An arginine in a loop of the target, a Rieske (2Fe-2S) protein from Deferribacterales, lay where both chains of an antibody Fv met, with a negative charge from one and a positive charge from the other close by.

Target sequence: MTEQKNISRRGFLGRLAGLAASAFSLWFIYRFLTPESSGGEILIQAQEADVPEGGAVIFPDKNTAVMRMDGEITAMSLVCTHLGCTIALDGDRFACPCHGSIFALDGTVVQGPAERRLDTYRTEIRDGQITVYRQVNA

Starting Fv: VH: QITLKESGPTLVKPTQTLTLTCTVSGFSRTSYRDNWIRQPPGKALEWLGVIWNSGDKRYNAAFMSRLTITKDNSKNQVVLTMNNMDPVDTATYYCARFGIGGRLSRKQYWGQGTLVTVSS VL: DIQMTQSPSSLSASVGDRVTITCKASQDVDYFLAWYQQKPGKAPKLLIYDATRRATGVPDRFSGSGYGTDFTFTISSLQPEDIATYFCQQDYYPQLTFGQGTKLEIK

Predicted starting complex, target first:
Amino acid sequence: MTEQKNISRRGFLGRLAGLAASAFSLWFIYRFLTPESSGGEILIQAQEADVPEGGAVIFPDKNTAVMRMDGEITAMSLVCTHLGCTIALDGDRFACPCHGSIFALDGTVVQGPAERRLDTYRTEIRDGQITVYRQVNA
Amino acid sequence: QITLKESGPTLVKPTQTLTLTCTVSGFSRTSYRDNWIRQPPGKALEWLGVIWNSGDKRYNAAFMSRLTITKDNSKNQVVLTMNNMDPVDTATYYCARFGIGGRLSRKQYWGQGTLVTVSS
Amino acid sequence: DIQMTQSPSSLSASVGDRVTITCKASQDVDYFLAWYQQKPGKAPKLLIYDATRRATGVPDRFSGSGYGTDFTFTISSLQPEDIATYFCQQDYYPQLTFGQGTKLEIK
Repeated sequence: MTEQKNISRRGFLGRLAGLAASAFSLWFIYRFLTPESSGGEILIQAQEADVPEGGAVIFPDKNTAVMRMDGEITAMSLVCTHLGCTIALDGDRFACPCHGSIFALDGTVVQGPAERRLDTYRTEIRDGQITVYRQVNA
Repeated sequence: QITLKESGPTLVKPTQTLTLTCTVSGFSRTSYRDNWIRQPPGKALEWLGVIWNSGDKRYNAAFMSRLTITKDNSKNQVVLTMNNMDPVDTATYYCARFGIGGRLSRKQYWGQGTLVTVSS
Repeated sequence: DIQMTQSPSSLSASVGDRVTITCKASQDVDYFLAWYQQKPGKAPKLLIYDATRRATGVPDRFSGSGYGTDFTFTISSLQPEDIATYFCQQDYYPQLTFGQGTKLEIK
């Protein structure tokens, strides 16, 4: 009788301590092994030499174009700002196949139904390497 | 080096059509968009419309019924045509080339502007 | 239409003062906000693009901050040559719109 009650209270406190330790361990695993996902981590790494002046390199798996215009590297989303279709380079502009939106190479809307510019991503250049961050420019 | 200059009449009568020509000197290495922007005396800048180097155009909805923007690449000119002028259209008219640049710079080239007075 | 509202409409300050001008967009314009300087009889000159970036050749005393709808332009130490009207402008939506301007005078 008394031993059972003592074991039950000790077991309850032990279960709480075990749950806290497990939660801390899972939190540590998430912190240590989980990449930063909320818009701040590396989206693309590319070689600066692979992006010619006036040209673009398309990363279809990231819906992103990396472009060089007037010597400057820009990373631009290929997600149409109307309803999220993937847009494609069509000569010197981007065209959305879904509803006919057209964007200039700087992301400005030439023709609706899209009503706002394409998103751009933060980029850095270091030692000839372009790093594009998932973080939308802040 | 790129320079822009607006040319055309400085005095227009009500109901007449205004035609302004923006002559661009120099060479653009990249894509650009050429804007027409006006400023009534003592008032804010007012965007009229744009033409890209591709020939695509867009107009301010408030003016689109009486605006036309065209370009002549052989003469390096951008032309504004505005029908049915009214005294409220009295303003300094600017052409401006906005280069499509990267994040570190956006090159802009503005003409000196031309004052257009609309009066009887 | 996106309305760009500047405050104050006019301002007097002494050389060396910190000057702050605000711009509020009626809708979210992300970071696509520019600041211009215009001197009497001259075309506007781009000072700040993408809310925070100085255009080429613009002195360090000029800066911009903000995101979304609320933006700030600052001159850290006012100089005599900074007498001008200052405008904000959004380039997020295709129809560009400008603020009504802040006239800056030096006392």

Every structure and outcome here reflects a computational prediction of the interface, and none was measured in a lab. Binder residues are marked HC (heavy chain) or LC (light chain) and numbered sequentially along each chain; unmarked residues are the target's.

That arginine, R117, formed a salt bridge with LC D91, rested against LC F32 and sat near HC R33. The light chain also covered E115 and R116, while the heavy chain reached M69, D70, R93, D106 and V110. Each candidate was built on, and compared with, the best design up to that point, called the parent sequence.

The sequence containing HC S54T was predicted to bind the target more tightly. In CDR-H2, serine had only grazed D92, whereas threonine lay against R93, and LC Y67 gained a contact with A138 elsewhere. The added methyl group probably offered more surface to the arginine side chain. The swap was carried forward.

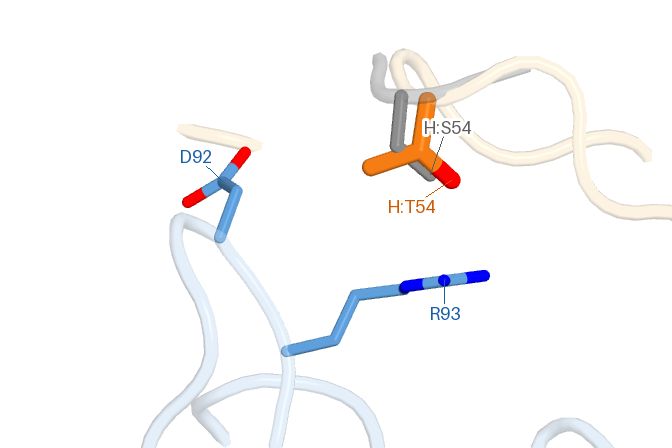
HC S54T is shown with D92 and R93, the old side chain in gray, the new one in orange and target residues in blue. In every panel, a dashed line is a polar contact in that particular model; a bond that most other predictions lack is treated as absent in the text.

Following HC R103K, the complex showed severely impaired binding in the model. This CDR-H3 arginine had made a hydrogen bond to E72 involving the backbone, and the lysine candidate could not be placed reliably on the target. Lysine keeps both the charge and the backbone, so that contact did not explain the loss. Arginine stayed.

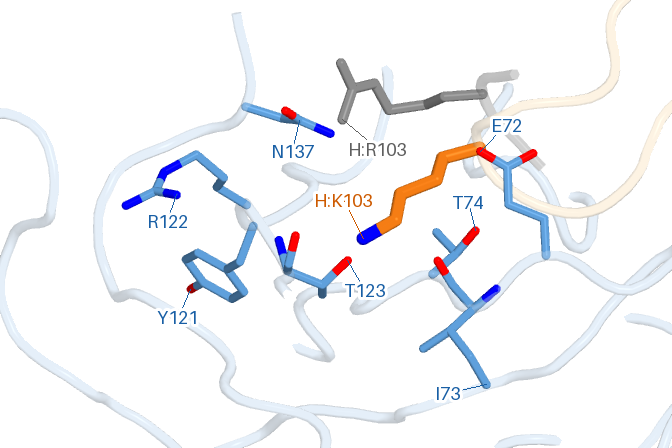
HC R103K is overlaid on the parent's pose near E72, I73, T74 and R122.

For LC P94K, the prediction was that binding improved. Lysine preserved proline's contacts with V109 and E115 in CDR-L3, and added both a salt bridge and a backbone-to-backbone hydrogen bond with E115. Proline has neither a charge nor an amide hydrogen to donate, so either addition could have helped. The swap entered the parent sequence.

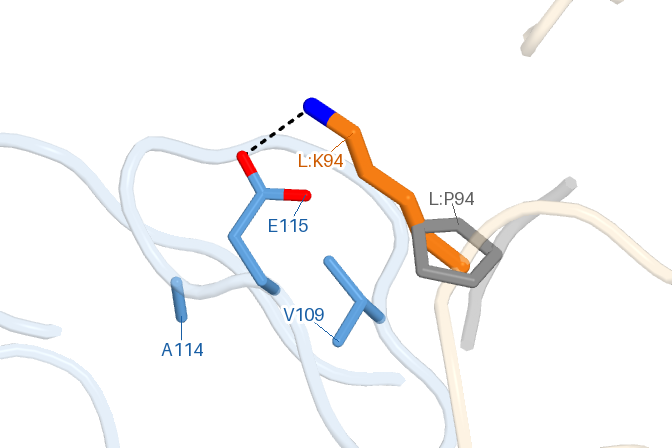
LC P94K is shown beside V109, A114 and E115.

HC D56P was expected to make the binder less potent than the parent sequence. The CDR-H2 aspartate had paired with R93 and touched V110; proline kept only the V110 contact. Losing the salt bridge was the likely cost, though proline may also have constrained the loop. The swap was dropped.

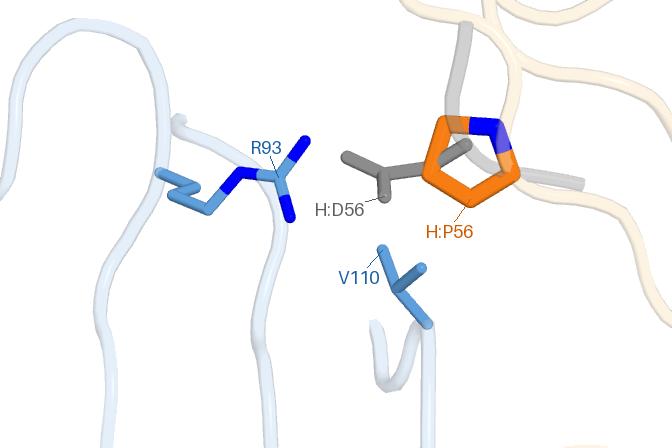
HC D56P is shown with R93 and V110.

For HC R33K together with LC K94P, the computed call was greatly weakened binding. In CDR-H1, lysine exchanged the arginine's proximity to the like-charged R117 for a salt bridge with D106. In CDR-L3, restoring proline removed the salt bridge and backbone hydrogen bond to E115. Undoing the earlier gain plausibly contributed, but HC R33K was never tried alone, so its share remained unknown. Neither swap was kept.

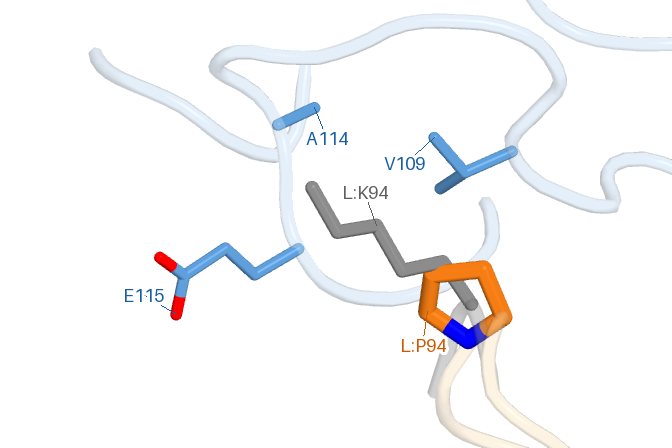
LC K94P is shown with V109, A114 and E115.

The candidate containing HC I100L bound with about the same predicted tightness as the parent sequence. Isoleucine in CDR-H3 had lain against L105 and D106, while leucine met only D106. The L105 contact seemed to matter little in this exchange of similar hydrophobic side chains. Isoleucine was retained.

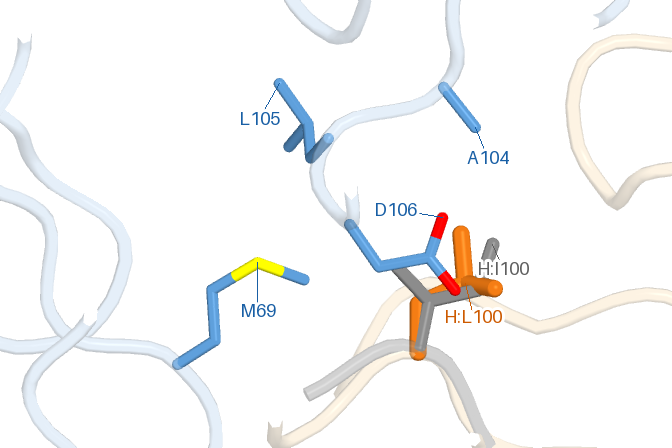
HC I100L is shown among M69, A104, L105 and D106.

After LC Y92W, the modelled complex showed impaired binding. Tryptophan in CDR-L3 still lay along R116 and R117 and kept the main-chain hydrogen bond with R117, but tyrosine's hydrogen bond to R116 disappeared. This suggested that the hydroxyl supplied something a larger ring could not replace. Tyrosine stayed.

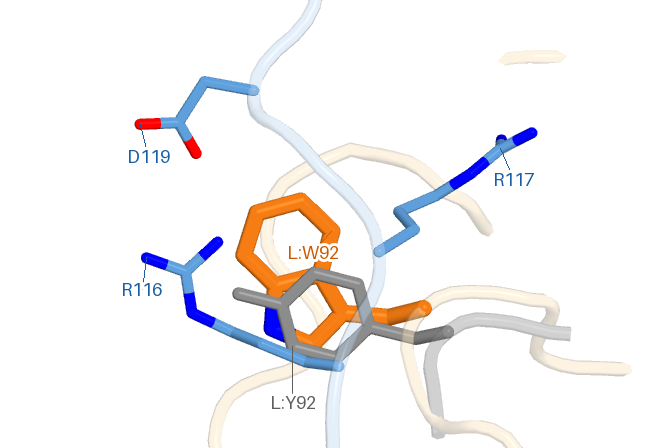
LC Y92W is shown next to R116, R117 and D119.

The takeaway for HC L104Y was that predicted binding held roughly steady. Neither side chain at this CDR-H3 position engaged the target consistently. Elsewhere, HC G102 gained a main-chain hydrogen bond with M69 and LC Y31 met V136, without a clear benefit. The parent sequence was unchanged.

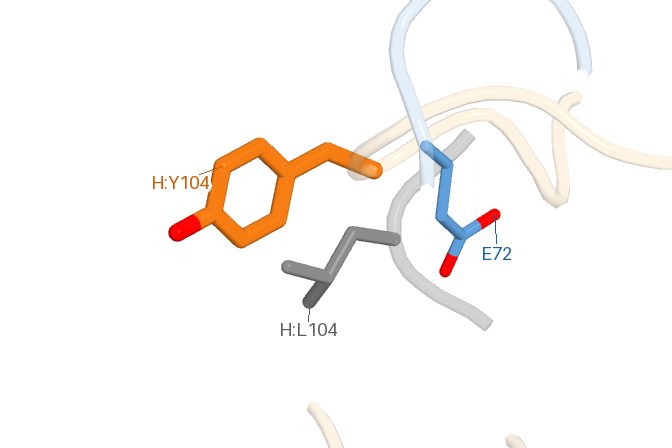
HC L104Y is shown with E72.

LC Y31R combined with LC Y92V was predicted to leave the binder far less potent. The CDR-L1 tyrosine had hydrogen-bonded to T120, and the CDR-L3 tyrosine had held R116 and R117. No dependable arrangement of the new complex emerged. Losing the ring and hydroxyl at LC 92 would fit the tryptophan result, but the damage could not be assigned to either swap. Both were discarded.

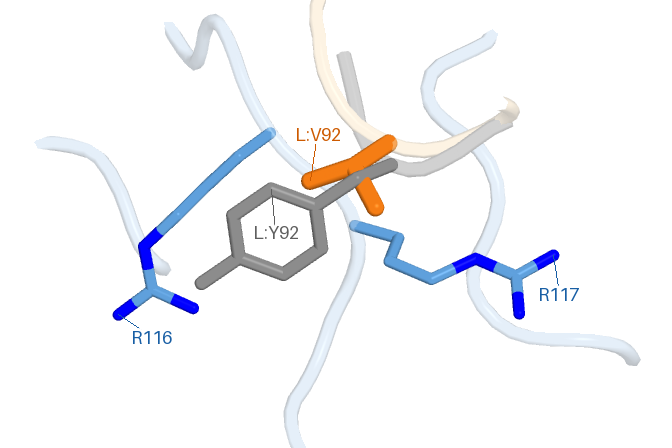
LC Y92V is overlaid on the parent's pose beside R116 and R117.

With HC S105N, the computed call was essentially unchanged binding. Serine in CDR-H3 had no lasting contact with the target, and asparagine only brushed E72. Exchanging small polar residues at the rim apparently made little difference, and serine was kept.

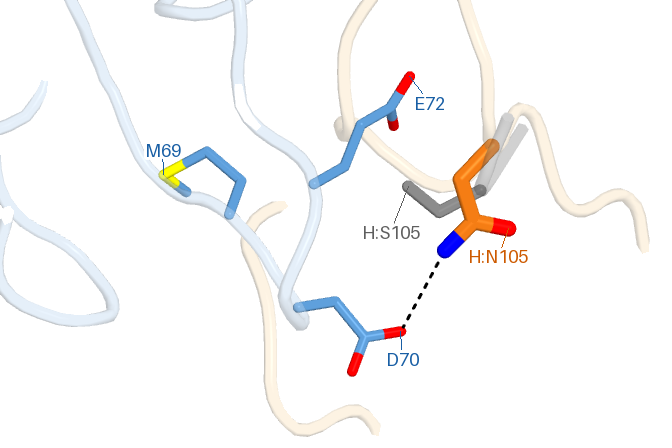
HC S105N is shown near M69, D70 and E72.

The sequence containing HC R58Y was predicted to bind much more loosely. The CDR-H2 arginine had donated a hydrogen bond to the backbone of V109; with tyrosine, the Fv's position on the target became uncertain. A rigid ring probably could not reproduce the reach and hydrogen-bonding geometry of arginine. The swap was rejected.

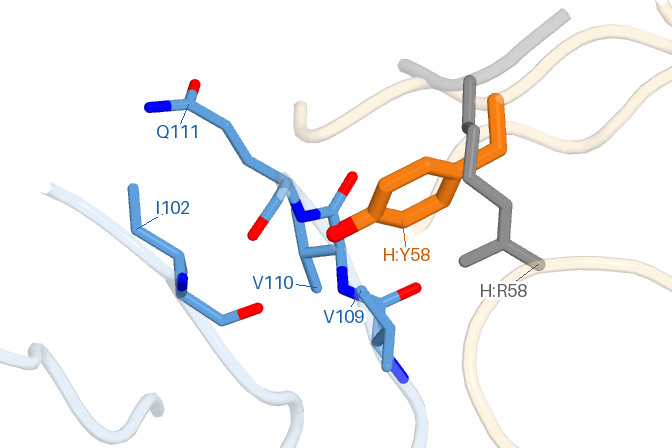
HC R58Y is overlaid on the parent's pose near I102, V109, V110 and Q111.

Following HC S105H, the complex showed about the same modelled binding. Histidine, like serine, found no stable partner on the target. Together with the asparagine result, this suggested that the side chain here contributed little to the interface. Serine again remained.

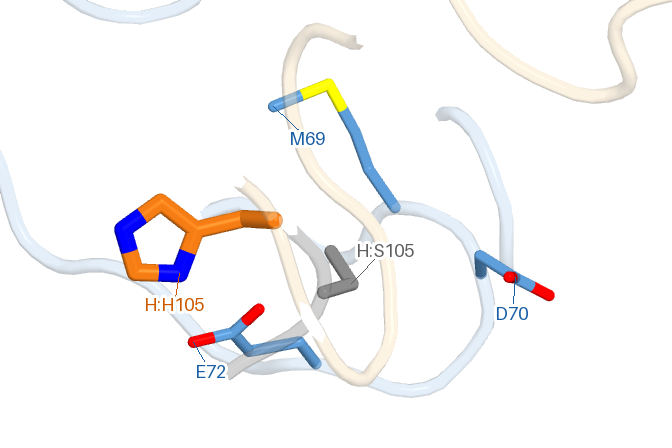
HC S105H is shown near M69, D70 and E72.

For LC D30Y, the upshot was that predicted binding deteriorated sharply. The CDR-L1 aspartate had made only glancing contact with N137, and tyrosine made no persistent contact at all. So small a change in contacts did not account for so large a loss. The parent sequence kept aspartate.

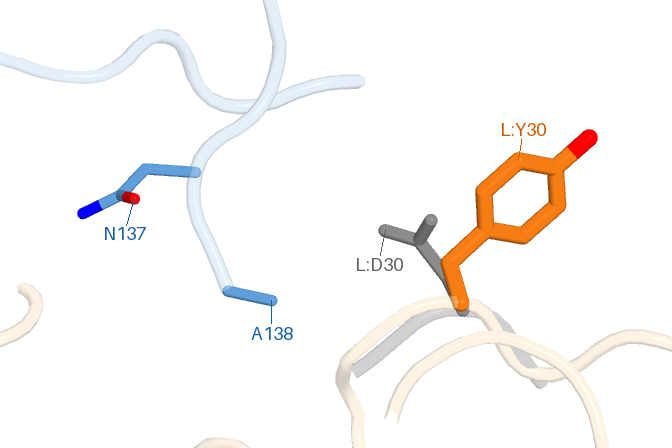
LC D30Y is shown with N137 and A138.

HC R29P together with LC F32Y was expected to render the binder more potent. In CDR-L1, tyrosine maintained the ring's contact with R117 and added a hydrogen bond to T120. In CDR-H1, arginine had lacked a consistent partner in the parent sequence, and proline just skimmed D70. Its neighbors shifted too: HC T30 went from simply touching D70 to hydrogen bonding with it, and HC S31 gained a backbone hydrogen bond to the same residue. Proline may have shaped that loop while the new hydroxyl secured T120, but neither swap was tested alone. Both were kept.

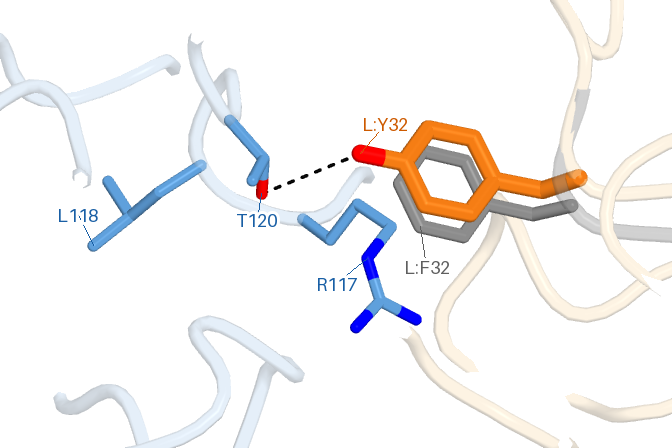
LC F32Y is shown with R117, L118 and T120.

The best design overall carried HC R29P, HC S54T, LC F32Y and LC P94K. Its predicted binding was far better than that of the starting Fv, and its interface was modelled with confidence.

Final Fv: VH: QITLKESGPTLVKPTQTLTLTCTVSGFSPTSYRDNWIRQPPGKALEWLGVIWNTGDKRYNAAFMSRLTITKDNSKNQVVLTMNNMDPVDTATYYCARFGIGGRLSRKQYWGQGTLVTVSS VL: DIQMTQSPSSLSASVGDRVTITCKASQDVDYYLAWYQQKPGKAPKLLIYDATRRATGVPDRFSGSGYGTDFTFTISSLQPEDIATYFCQQDYYKQLTFGQGTKLEIK

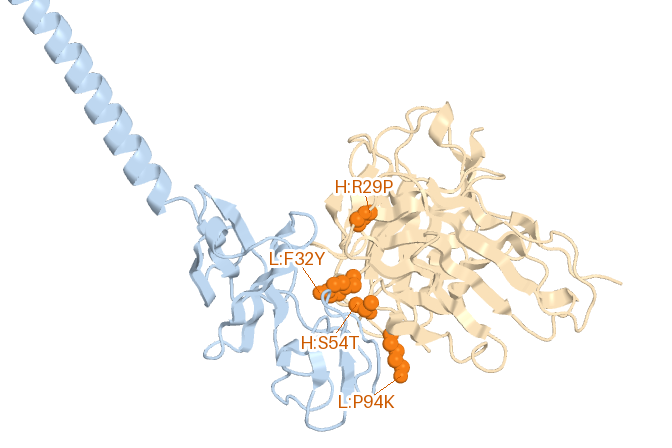
The whole final complex is shown with the target in pale blue, the binder in pale orange and side chains that differ from the start as orange spheres.

The predictions favored a light chain that met the E115 to R117 loop with complementary charges and hydrogen bonds. That meant lysine at LC 94 for E115, tyrosine at LC 92 for R116 and R117, and the never-varied LC D91 opposite R117. Tyrosine at LC 32 reached T120, although its support came only in combination with proline at HC 29.

On the heavy chain, they favored an acidic side chain at HC 56 for R93, threonine at HC 54 beside D92 and R93, and arginine at HC 58 for the V109 backbone. In the final model, HC W52 covered A104, V109 and V110, HC T30 and HC S31 hydrogen-bonded with D70, and HC R33 paired with D106, though none of these was varied on its own.

The swaps to avoid were those that gave up a polar contact, as at HC 56 and LC 92, even when the neighboring surfaces still touched. Replacing HC R58, HC R103 or LC D30 carried a large predicted cost, which the contacts left unexplained for the latter two. HC 100, HC 104 and HC 105 tolerated the swaps tried but offered no predicted gain.